An aspartate stands out on one face of the target, a metallophosphoesterase from Mycobacteriales: it places a negative charge at the end of a strand of otherwise nonpolar residues. A nanobody was varied against this enzyme, with each variant built on the best design so far, the incumbent, and compared with it. All structures and binding effects described here were computed, and none was measured.

Target sequence: MERALRLLVLADNTDGWPTDAHGRWRLAQLVTETAPDAIISLGDYQAVHARAMAAAGAPAVLGVYGNHCTADYMPAAGIVDLVGDRSSPAKVGQLQLPDGSALRVLAVQGCVRYKPDLDDVLFTQNEYAAALRALPGADLVITHCPPAGINDAPDPAHVGIVALREWVDLHRPRWLLHGHTYENPARHLYGQTEVLYVSGCAVVDLELSGA

Starting nanobody: EVQLVESGGGLVQPGGSLRLSCAASGRISRFLAMAWYRQAPGKGRELVAGITGSGSTDYADSVKGRFTISRDNAKNTLYLQMNSLRPEDTAVYYCAAVRSIQGYTGVIEEEDYNYWGQGTLVTVSS

Folding the sequences together gives this model.
């Protein structure tokens, strides 16, 4: 029997927010058309986008903050903040599925600190390492910033997270969902981990059989 | 991996009918869309008919009123009923499906289909 999870994933508000030919926002129509189990925000949105996600009609709306997310807009809109603490880089939790089972999720927010701004969601490599070393394994990684060496870039704002790479090597999650960087394949395999890159809006289908 | 296998092609006289089938190895209710494409000798591949997960259908102008796309979720099978066949319908017919789309705008293009069958030949000959 096939079990699967359909996610409507949103990352970065600059070039890919769902709009029609006249520039009108159409996220609710896309939710109706695709019937996702959840909307996942990968961050770098504003309160107006969060309200649209919450109003779109999906059974669940959850996310992580990106590095430019200077306000606590997800709880205000009714979106589940998967990390739940802007001062913490990461958390392992569970995603409840429609059938009553649960999927273990590592949620990771922000990106590696490249500037001194205190309002941005930025952590040093050592802060990521301290948080991630204490965390158990999970099946799905939801992260704004990719691991080091996996769709990262050399410029300071897009350097990947070293400890997340180490966590992936150790725990071998089935999926890793990320945004933030540019010009990556939508999907590729890193060992046993299926890496899923999103820019703008994507419909992602996770086959849970054999999990 | 999802596999698609077409059947039902063959030789038929003009004015005749054929029904193509496409058996899927996975649940077809999980596809965002499925479609039939065809390619005549020396020509590019073209959409014949498409059907979305919600059941909305679309047809090429050249086949409207003659061809019907349908699916049976319980049998995991896509169908194309082809009536009033013409010599210009001669082509290899391909079943296609899509589960995931990056950059989704609500329009599904040929490039979005990532599962394809091997094709089945339909020859309409007088």
């Amino acid at each position: 029997m096939e079990r699967a999870l359909r996610l409507l994933v949103l990352a970065d508000n600059t070039d890919g927010w769902p709009t029609d030919a006249h520039g009108r926002w159409r996220l609710a129509q896309l939710v109706t058309e695709t019937a996702p189990d959840a909307i996942i925000s990968l961050g770098d949105y504003q309160a107006v986008h969060a309200r649209a996600m919450a109003a779109a009609g999906a059974p669940a709306v959850l996310g992580v903050y990106g590095n430019h997310c200077t306000a606590d807009y997800m709880p205000a809109a009714g979106i589940v903040d998967l990390v739940g603490d802007r001062s913490s880089p990461a958390k392992v939790g569970q995603l409840q599925l429609p059938d009553g089972s649960a999927l273990r999720v590592l949620a990771v927010q922000g990106c590696v600190r490249y500037k001194p701004d205190l309002d941005d969601v930025l952590f040093t490599q050592n802060e990521y390492a301290a948080a991630l070393r204490a965390l158990p394994g999970a099946d799905l990684v939801i992260t704004h910033c990719p691991p080091a060496g996996i769709n990262d870039a050399p410029d300071p704002a897009h350097v990947g997270i070293v400890a997340l790479r180490e966590w992936v090597d150790l725990h071998r999650p089935r999926w890793l969902l990320h945004g933030h960087t540019y010009e990556n394949p939508a999907r590729h395999l890193y060992g046993q981990t299926e890496v899923l890159y999103v820019s703008g809006c994507a419909v992602v289908d996770l086959e849970l059989s054999g999990a | 991996e999802v596999q698609l296998v077409e059947s039902g092609g063959g030789l038929v006289q003009p004015g005749g009918s054929l029904r193509l089938s496409c058996a899927a190895s996975g649940r077809i209710s999980r596809f965002l869309a499925m479609a039939w494409y065809r390619q005549a000798p020396g020509k590019g591949r073209e959409l014949v008919a498409g059907i979305t997960g919600s059941g909305s259908t679309d047809y090429a102008d050249s086949v409207k009123g003659r061809f019907t796309i349908s699916r049976d979720n319980a049998k995991n099978t896509l169908y194309l009923q082809m009536n009033s066949l013409r010599p210009e319908d001669t082509a290899v017919y391909y079943c296609a499906a899509v589960r995931s789309i990056q950059g989704y705008t609500g329009v599904i293009e040929e490039e979005d289909y990532n599962y394809w069958g091997q094709g089945t030949l339909v020859t309409v000959s007088s």

Residues are numbered sequentially along each chain, not by an antibody scheme. All mutations were in the nanobody's binding loops, CDR1 to CDR3.

## Variant 1: positions 27 and 30

Arg27→Gly + Arg30→Tyr was predicted to impair binding. The pair removed two positive charges from CDR1. Neither the starting design nor the variant could be placed reliably on the target, so no contacts explained the loss, and the start remained the incumbent.

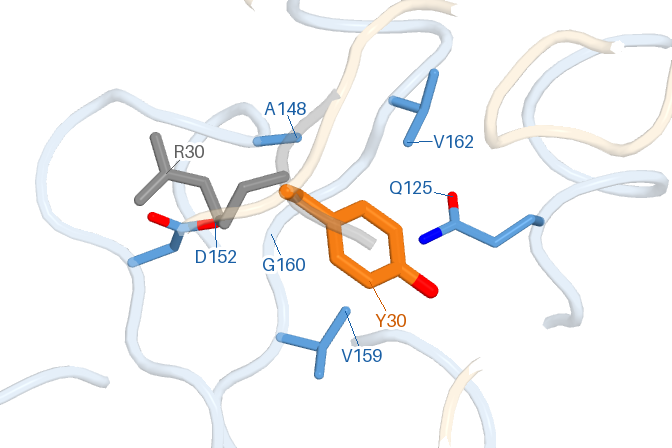
Arg30→Tyr, with the old binder laid onto the new pose, showing the old side chain in gray, the new in orange and target residues, including Gln125, Asp152 and Val159, in blue. Dashes in these pictures mark polar contacts in a single prediction; the text counts only contacts that most of the models share.

## Variant 2: position 32

The prediction for Leu32→Met placed it below the incumbent. A branched hydrophobic side chain in CDR1 became a longer, more flexible one. With both poses uncertain, the cause stayed unknown, and leucine was kept.

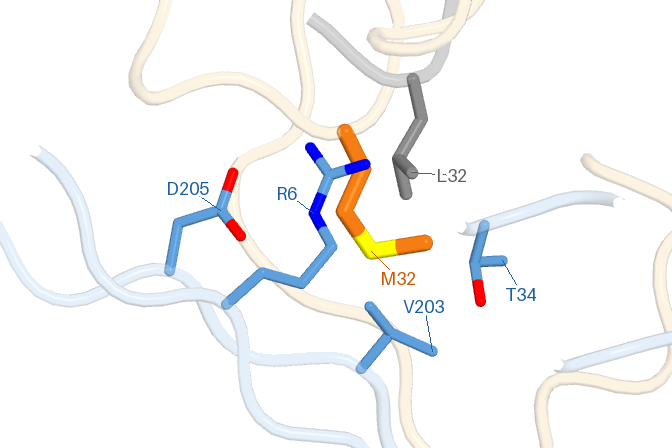
Leu32→Met with target Arg6, Thr34, Val203 and Asp205.

## Variant 3: positions 26 and 104

The nanobody carrying Gly26→Asp + Tyr104→Trp was computed to bind more weakly than the incumbent. It added a negative charge to CDR1 and enlarged an aromatic ring in CDR3. No dependable pose showed which change mattered, and both were dropped.

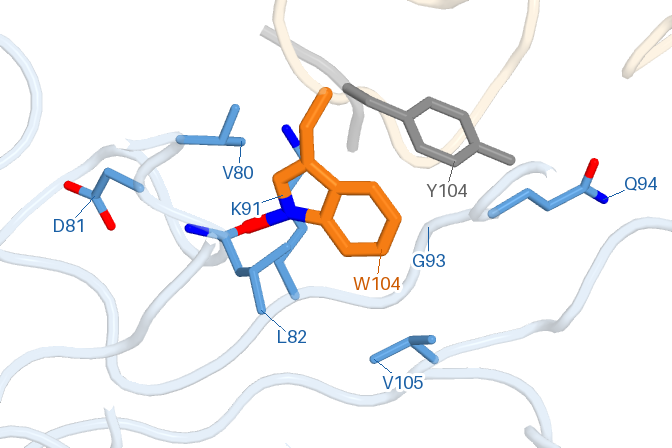
Tyr104→Trp, with the old binder laid onto the new pose, shown with target Val80, Leu82, Lys91 and Gln94.

## Variant 4: positions 26 and 30

Gly26→Ser + Arg30→Asn was expected to be detrimental to binding. CDR1 exchanged a flexible glycine and a charged arginine for small, neutral polar residues. The binding geometry was again too uncertain to offer a reason, and the starting design stood.

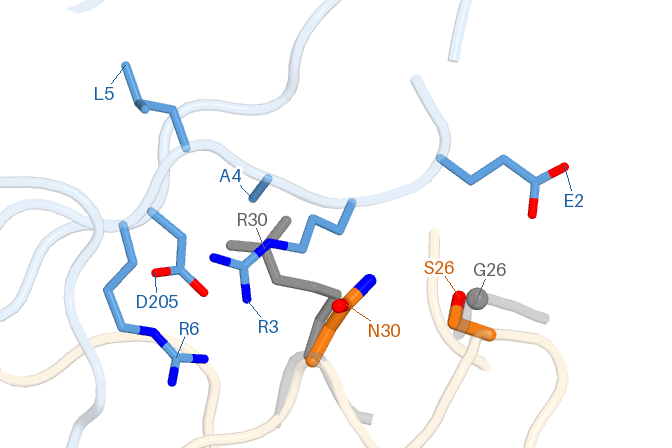
Gly26→Ser + Arg30→Asn with target Glu2, Ala4, Arg6 and Asp205.

## Variant 5: positions 52 and 102

Under Thr52→Ile + Gln102→Leu, the modelled interface became stronger. A well-defined pose appeared, in which Leu102 of CDR3 lay against target Ala186 and Arg187, while Ile52 of CDR2 grazed target Glu33.

Both mutations replaced polar groups with hydrocarbon. Leucine plausibly suited the alanine's methyl group and the aliphatic stem of the arginine, since even a charged residue offers nonpolar surface. Neither mutation was tested alone, and both passed into the new incumbent.

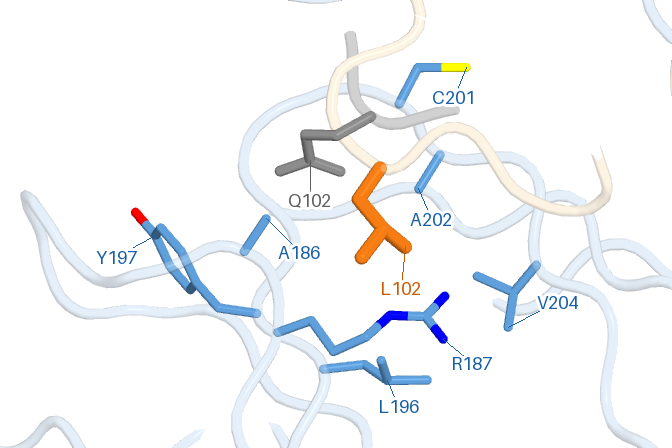
Gln102→Leu with target Ala186, Arg187, Leu196 and Val204.

## Variant 6: positions 53 and 99

With Gly53→Tyr + Arg99→Tyr in place, the nanobody was predicted to bind far more loosely. In the incumbent, Gly53 of CDR2 brushed target Glu33, and Arg99 of CDR3 rested on target Asp205, the aspartate ending the strand. The variant had no reliable pose. Crowding by the rings or loss of a positive charge beside the aspartate might have been responsible, and the pair was discarded.

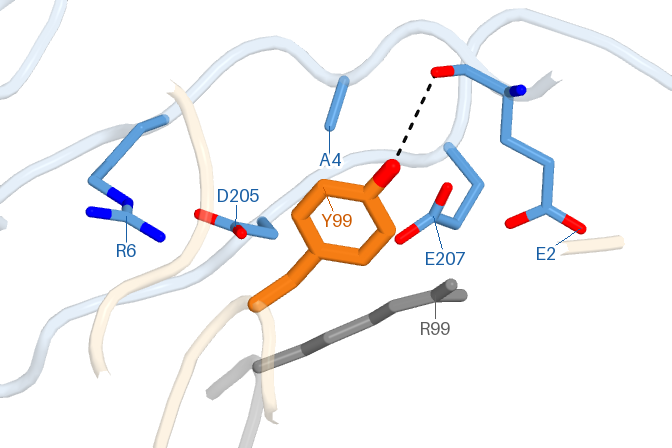
Arg99→Tyr with target Glu2, Arg6, Asp205 and Glu207.

## Variant 7: position 99

Arg99→Phe alone gave a large predicted impairment. Arginine had lain against target Asp205, and with phenylalanine the pose became uncertain. In this background, an uncharged ring was apparently a poor substitute for a flexible cation beside an acidic residue. The incumbent was unchanged.

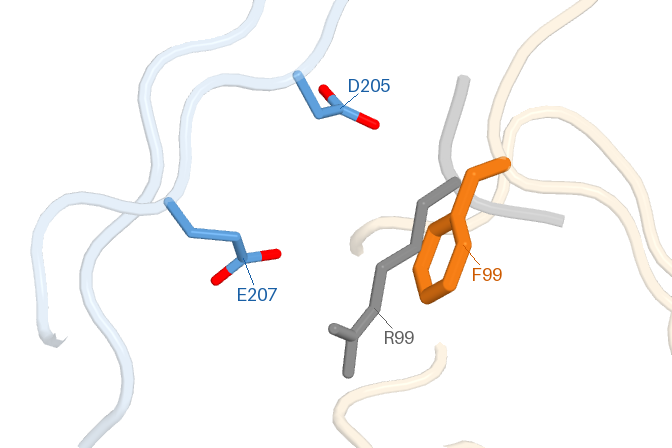
Arg99→Phe with target Asp205 and Glu207.

## Variant 8: positions 27 and 104

Computation ranked Arg27→Tyr + Tyr104→Lys far below the incumbent. Binder Arg27 had formed a salt bridge with target Glu2. Binder Tyr104 had packed against target Leu30, Cys201 and Val203, with a main-chain hydrogen bond to Cys201.

The variant had no settled pose and was rejected. It removed a charge from an ion pair and introduced one at a nonpolar patch, either of which could have been costly.

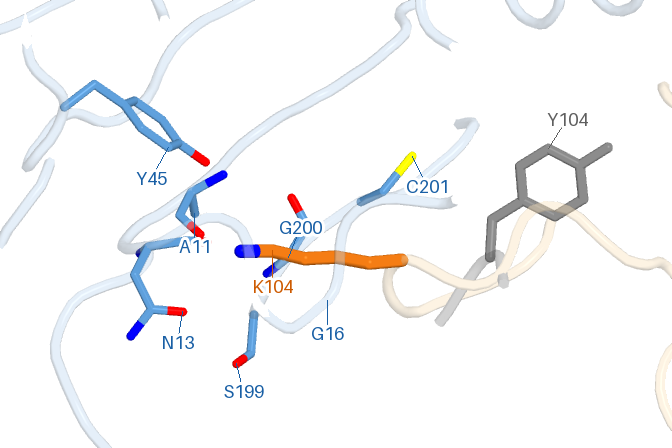
Tyr104→Lys, laid onto the earlier design's pose, with target Gly16, Tyr45, Ser199 and Cys201.

## Variant 9: position 100

The Ser100→Asp variant was computed to bind about as strongly as the incumbent. The CDR3 serine had packed against target Val204 and hydrogen-bonded to the backbone of Asp205. Aspartate kept the packing but exchanged the hydrogen bond for a salt bridge with target Arg187. The gain and loss may have cancelled, particularly as a carboxylate is costly to strip of water. Serine was retained.

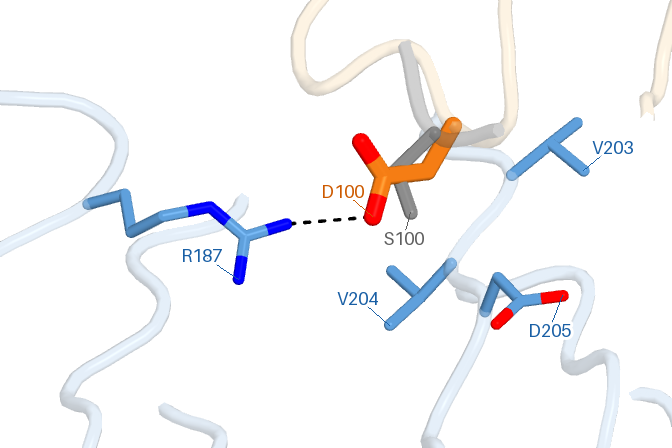
Ser100→Asp with target Arg187, Val204 and Asp205.

## Variant 10: positions 53 and 99

Gly53→Ile + Arg99→Phe was expected to benefit binding. Where glycine had only skimmed target Glu33, Ile53 packed against the neighboring helix residue, Thr34. Phe99 lay on target Asp205, as arginine had.

Because Arg99→Phe alone had fared so badly on the same incumbent, the rescue could be assigned to Ile53, perhaps through its branched side chain meeting the threonine's methyl group. Whether phenylalanine was better than arginine once Ile53 was present went untested. Both mutations entered the incumbent.

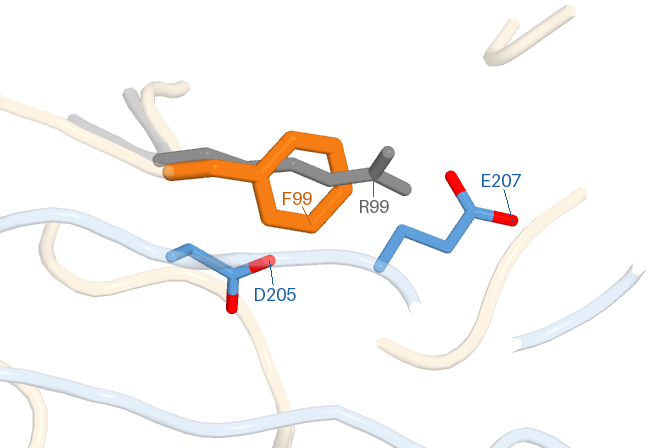
Arg99→Phe in the double mutant, with target Asp205 and Glu207.

## Variant 11: positions 30 and 53

Under Arg30→Tyr + Ile53→Gln, the predicted interface became much weaker. Binder Arg30 had made salt bridges with target Glu2, Asp205 and Glu207, packing against Ala4 and a backbone hydrogen bond to Arg6. Tyrosine could not supply that charge, and glutamine put a polar amide where Ile53 had met target Thr34. Either change might explain why the pose was no longer defined, and neither was kept.

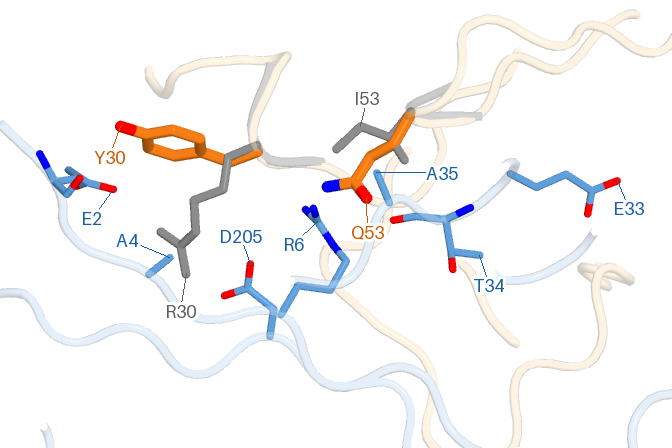
Arg30→Tyr + Ile53→Gln, laid onto the earlier design's pose, with target Glu2, Glu33, Thr34 and Asp205.

## Variant 12: position 103

Once Gly103→Asn was introduced, the nanobody was predicted to bind more tightly. The CDR3 glycine had shared a main-chain hydrogen bond with target Cys201, whereas asparagine made only light contact with target Ala186, Ser199 and Cys201.

These local changes did not readily explain the gain. Elsewhere, however, binder Arg27 gained a salt bridge with target Glu2, a pairing also seen in an earlier incumbent, so the nanobody may have settled differently. This variant became the incumbent.

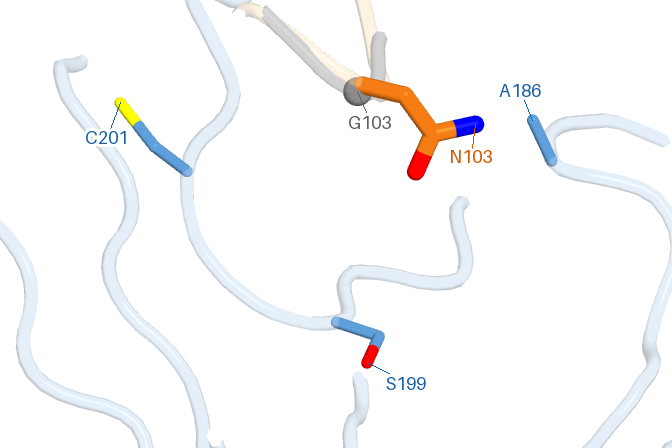
Gly103→Asn with target Ala186, Ser199 and Cys201.

## Variant 13: positions 28 and 54

Ile28→Thr + Ser54→Gly made little predicted difference. Binder Ile28 had no consistent contact, and threonine merely grazed target Glu2. Gly54 kept the serine's main-chain hydrogen bond with target Glu33 but lost its packing and a second hydrogen bond there.

Meanwhile, binder Arg27 gained packing against target Glu207, and binder Arg30 a salt bridge with target Asp37. These may have offset the losses, and the incumbent stayed.

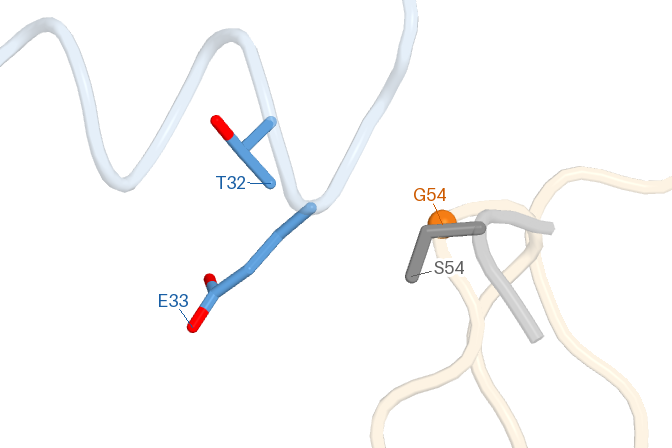
Ser54→Gly with target Thr32 and Glu33.

## Variant 14: position 53

Modelling placed the reversion Ile53→Gly below the incumbent. Packing against target Thr34 gave way to a glancing contact with Glu33. Farther away, binder Arg27 lost its packing and salt bridge with target Glu2, and binder Tyr104 lost its packing against target Val203. Isoleucine thus seemed to help seat the other two loops as well as its own, and it was retained.

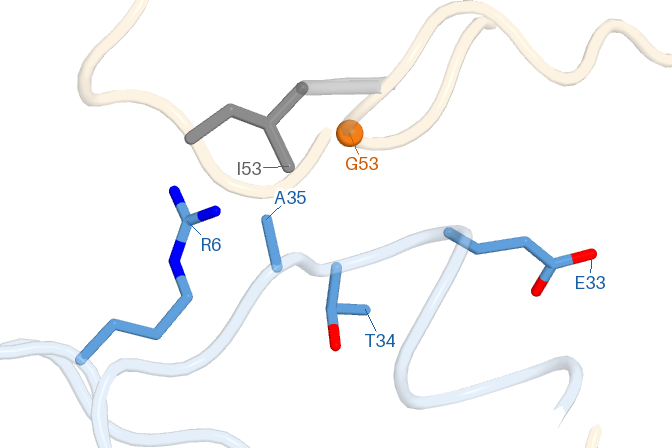
Ile53→Gly with target Arg6, Glu33, Thr34 and Ala35.

## Variant 15: positions 30 and 105

The nanobody bearing Arg30→Gln + Thr105→Leu was computed to bind far more weakly than the incumbent. Binder Arg30 had paired with target Glu2 and Asp205, while Thr105 of CDR3 scarcely reached target Pro18. The variant could not be positioned reliably and was set aside. Loss of the salt bridges seemed the likelier cause, although the bulkier leucine could not be excluded.

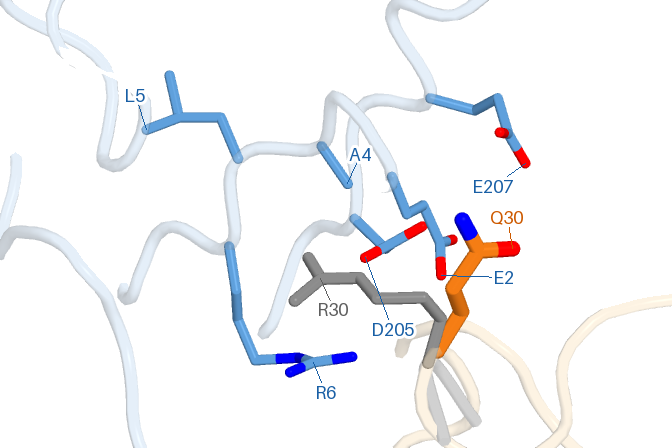
Arg30→Gln, laid onto the earlier design's pose, with target Glu2, Ala4, Asp205 and Glu207.

## Variant 16: positions 104 and 106

Tyr104→Leu + Gly106→Ala was expected to be severely detrimental to binding. Leu104 preserved the packing against target Leu30 and Cys201 and the main-chain hydrogen bond to Cys201, but no longer packed against Val203. The faint contacts of binder position 106 shifted from target Pro18, Arg26 and Leu30 to Thr19 and Arg26.

Leucine may have been too small to cover the patch, or alanine may have strained CDR3. Such modest contact changes only partly explained so large a loss, and both mutations were rejected.

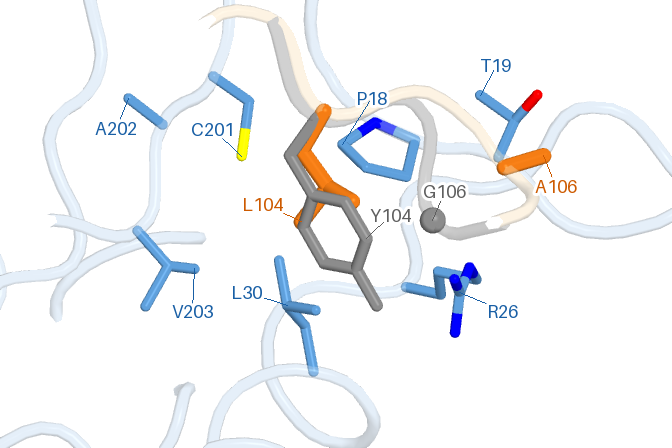
Tyr104→Leu + Gly106→Ala with target Arg26, Leu30, Cys201 and Val203.

## The final design and the target's preferences

The best design was variant 12, carrying Thr52→Ile + Gly53→Ile + Arg99→Phe + Gln102→Leu + Gly103→Asn. Its predicted binding was far better than that of the start, and its interface was modelled with confidence.

Final nanobody: EVQLVESGGGLVQPGGSLRLSCAASGRISRFLAMAWYRQAPGKGRELVAGIIISGSTDYADSVKGRFTISRDNAKNTLYLQMNSLRPEDTAVYYCAAVFSILNYTGVIEEEDYNYWGQGTLVTVSS

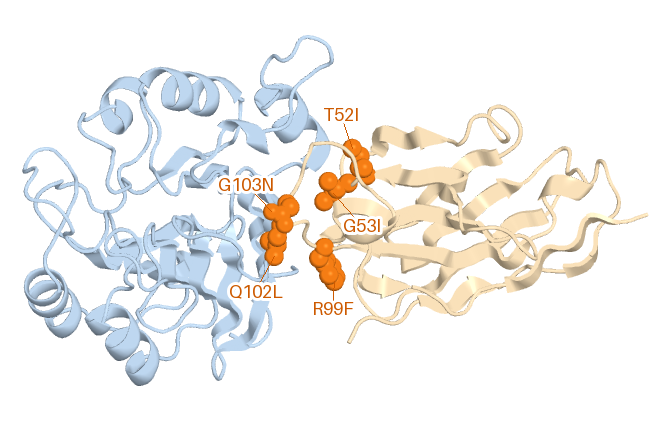
The whole final complex, with the target pale blue, the nanobody pale orange and side chains that differ from the start as orange spheres.

The predictions favored a CDR3 lying along the target strand from Cys201 to Asp205. Binder Ser100, Ile101 and Tyr104 hydrogen-bonded to the backbone of target Asp205, Val203 and Cys201, respectively. The preferred side chains were an aromatic ring at binder position 104, spanning target Leu30, Cys201 and Val203, a leucine at 102 against target Ala186 and Arg187, and asparagine over glycine at 103. Position 100 accepted serine or aspartate.

In CDR2, the favored design set hydrophobic side chains at positions 52 and 53 against target Glu33 and Thr34, with the clearest evidence for Ile53, while Ser54 hydrogen-bonded to the same helix. In CDR1, it kept Leu32 against target Thr34 and Val203, and positive charges at positions 27 and 30 facing the acidic patch of target Glu2 and Asp205.

The predictions argued against glycine at binder position 53 alongside Phe99. They also disfavored neutral replacements for Arg27 or Arg30, tyrosine or glutamine at 53, and lysine or leucine at 104, although each of these warnings rested on paired mutations.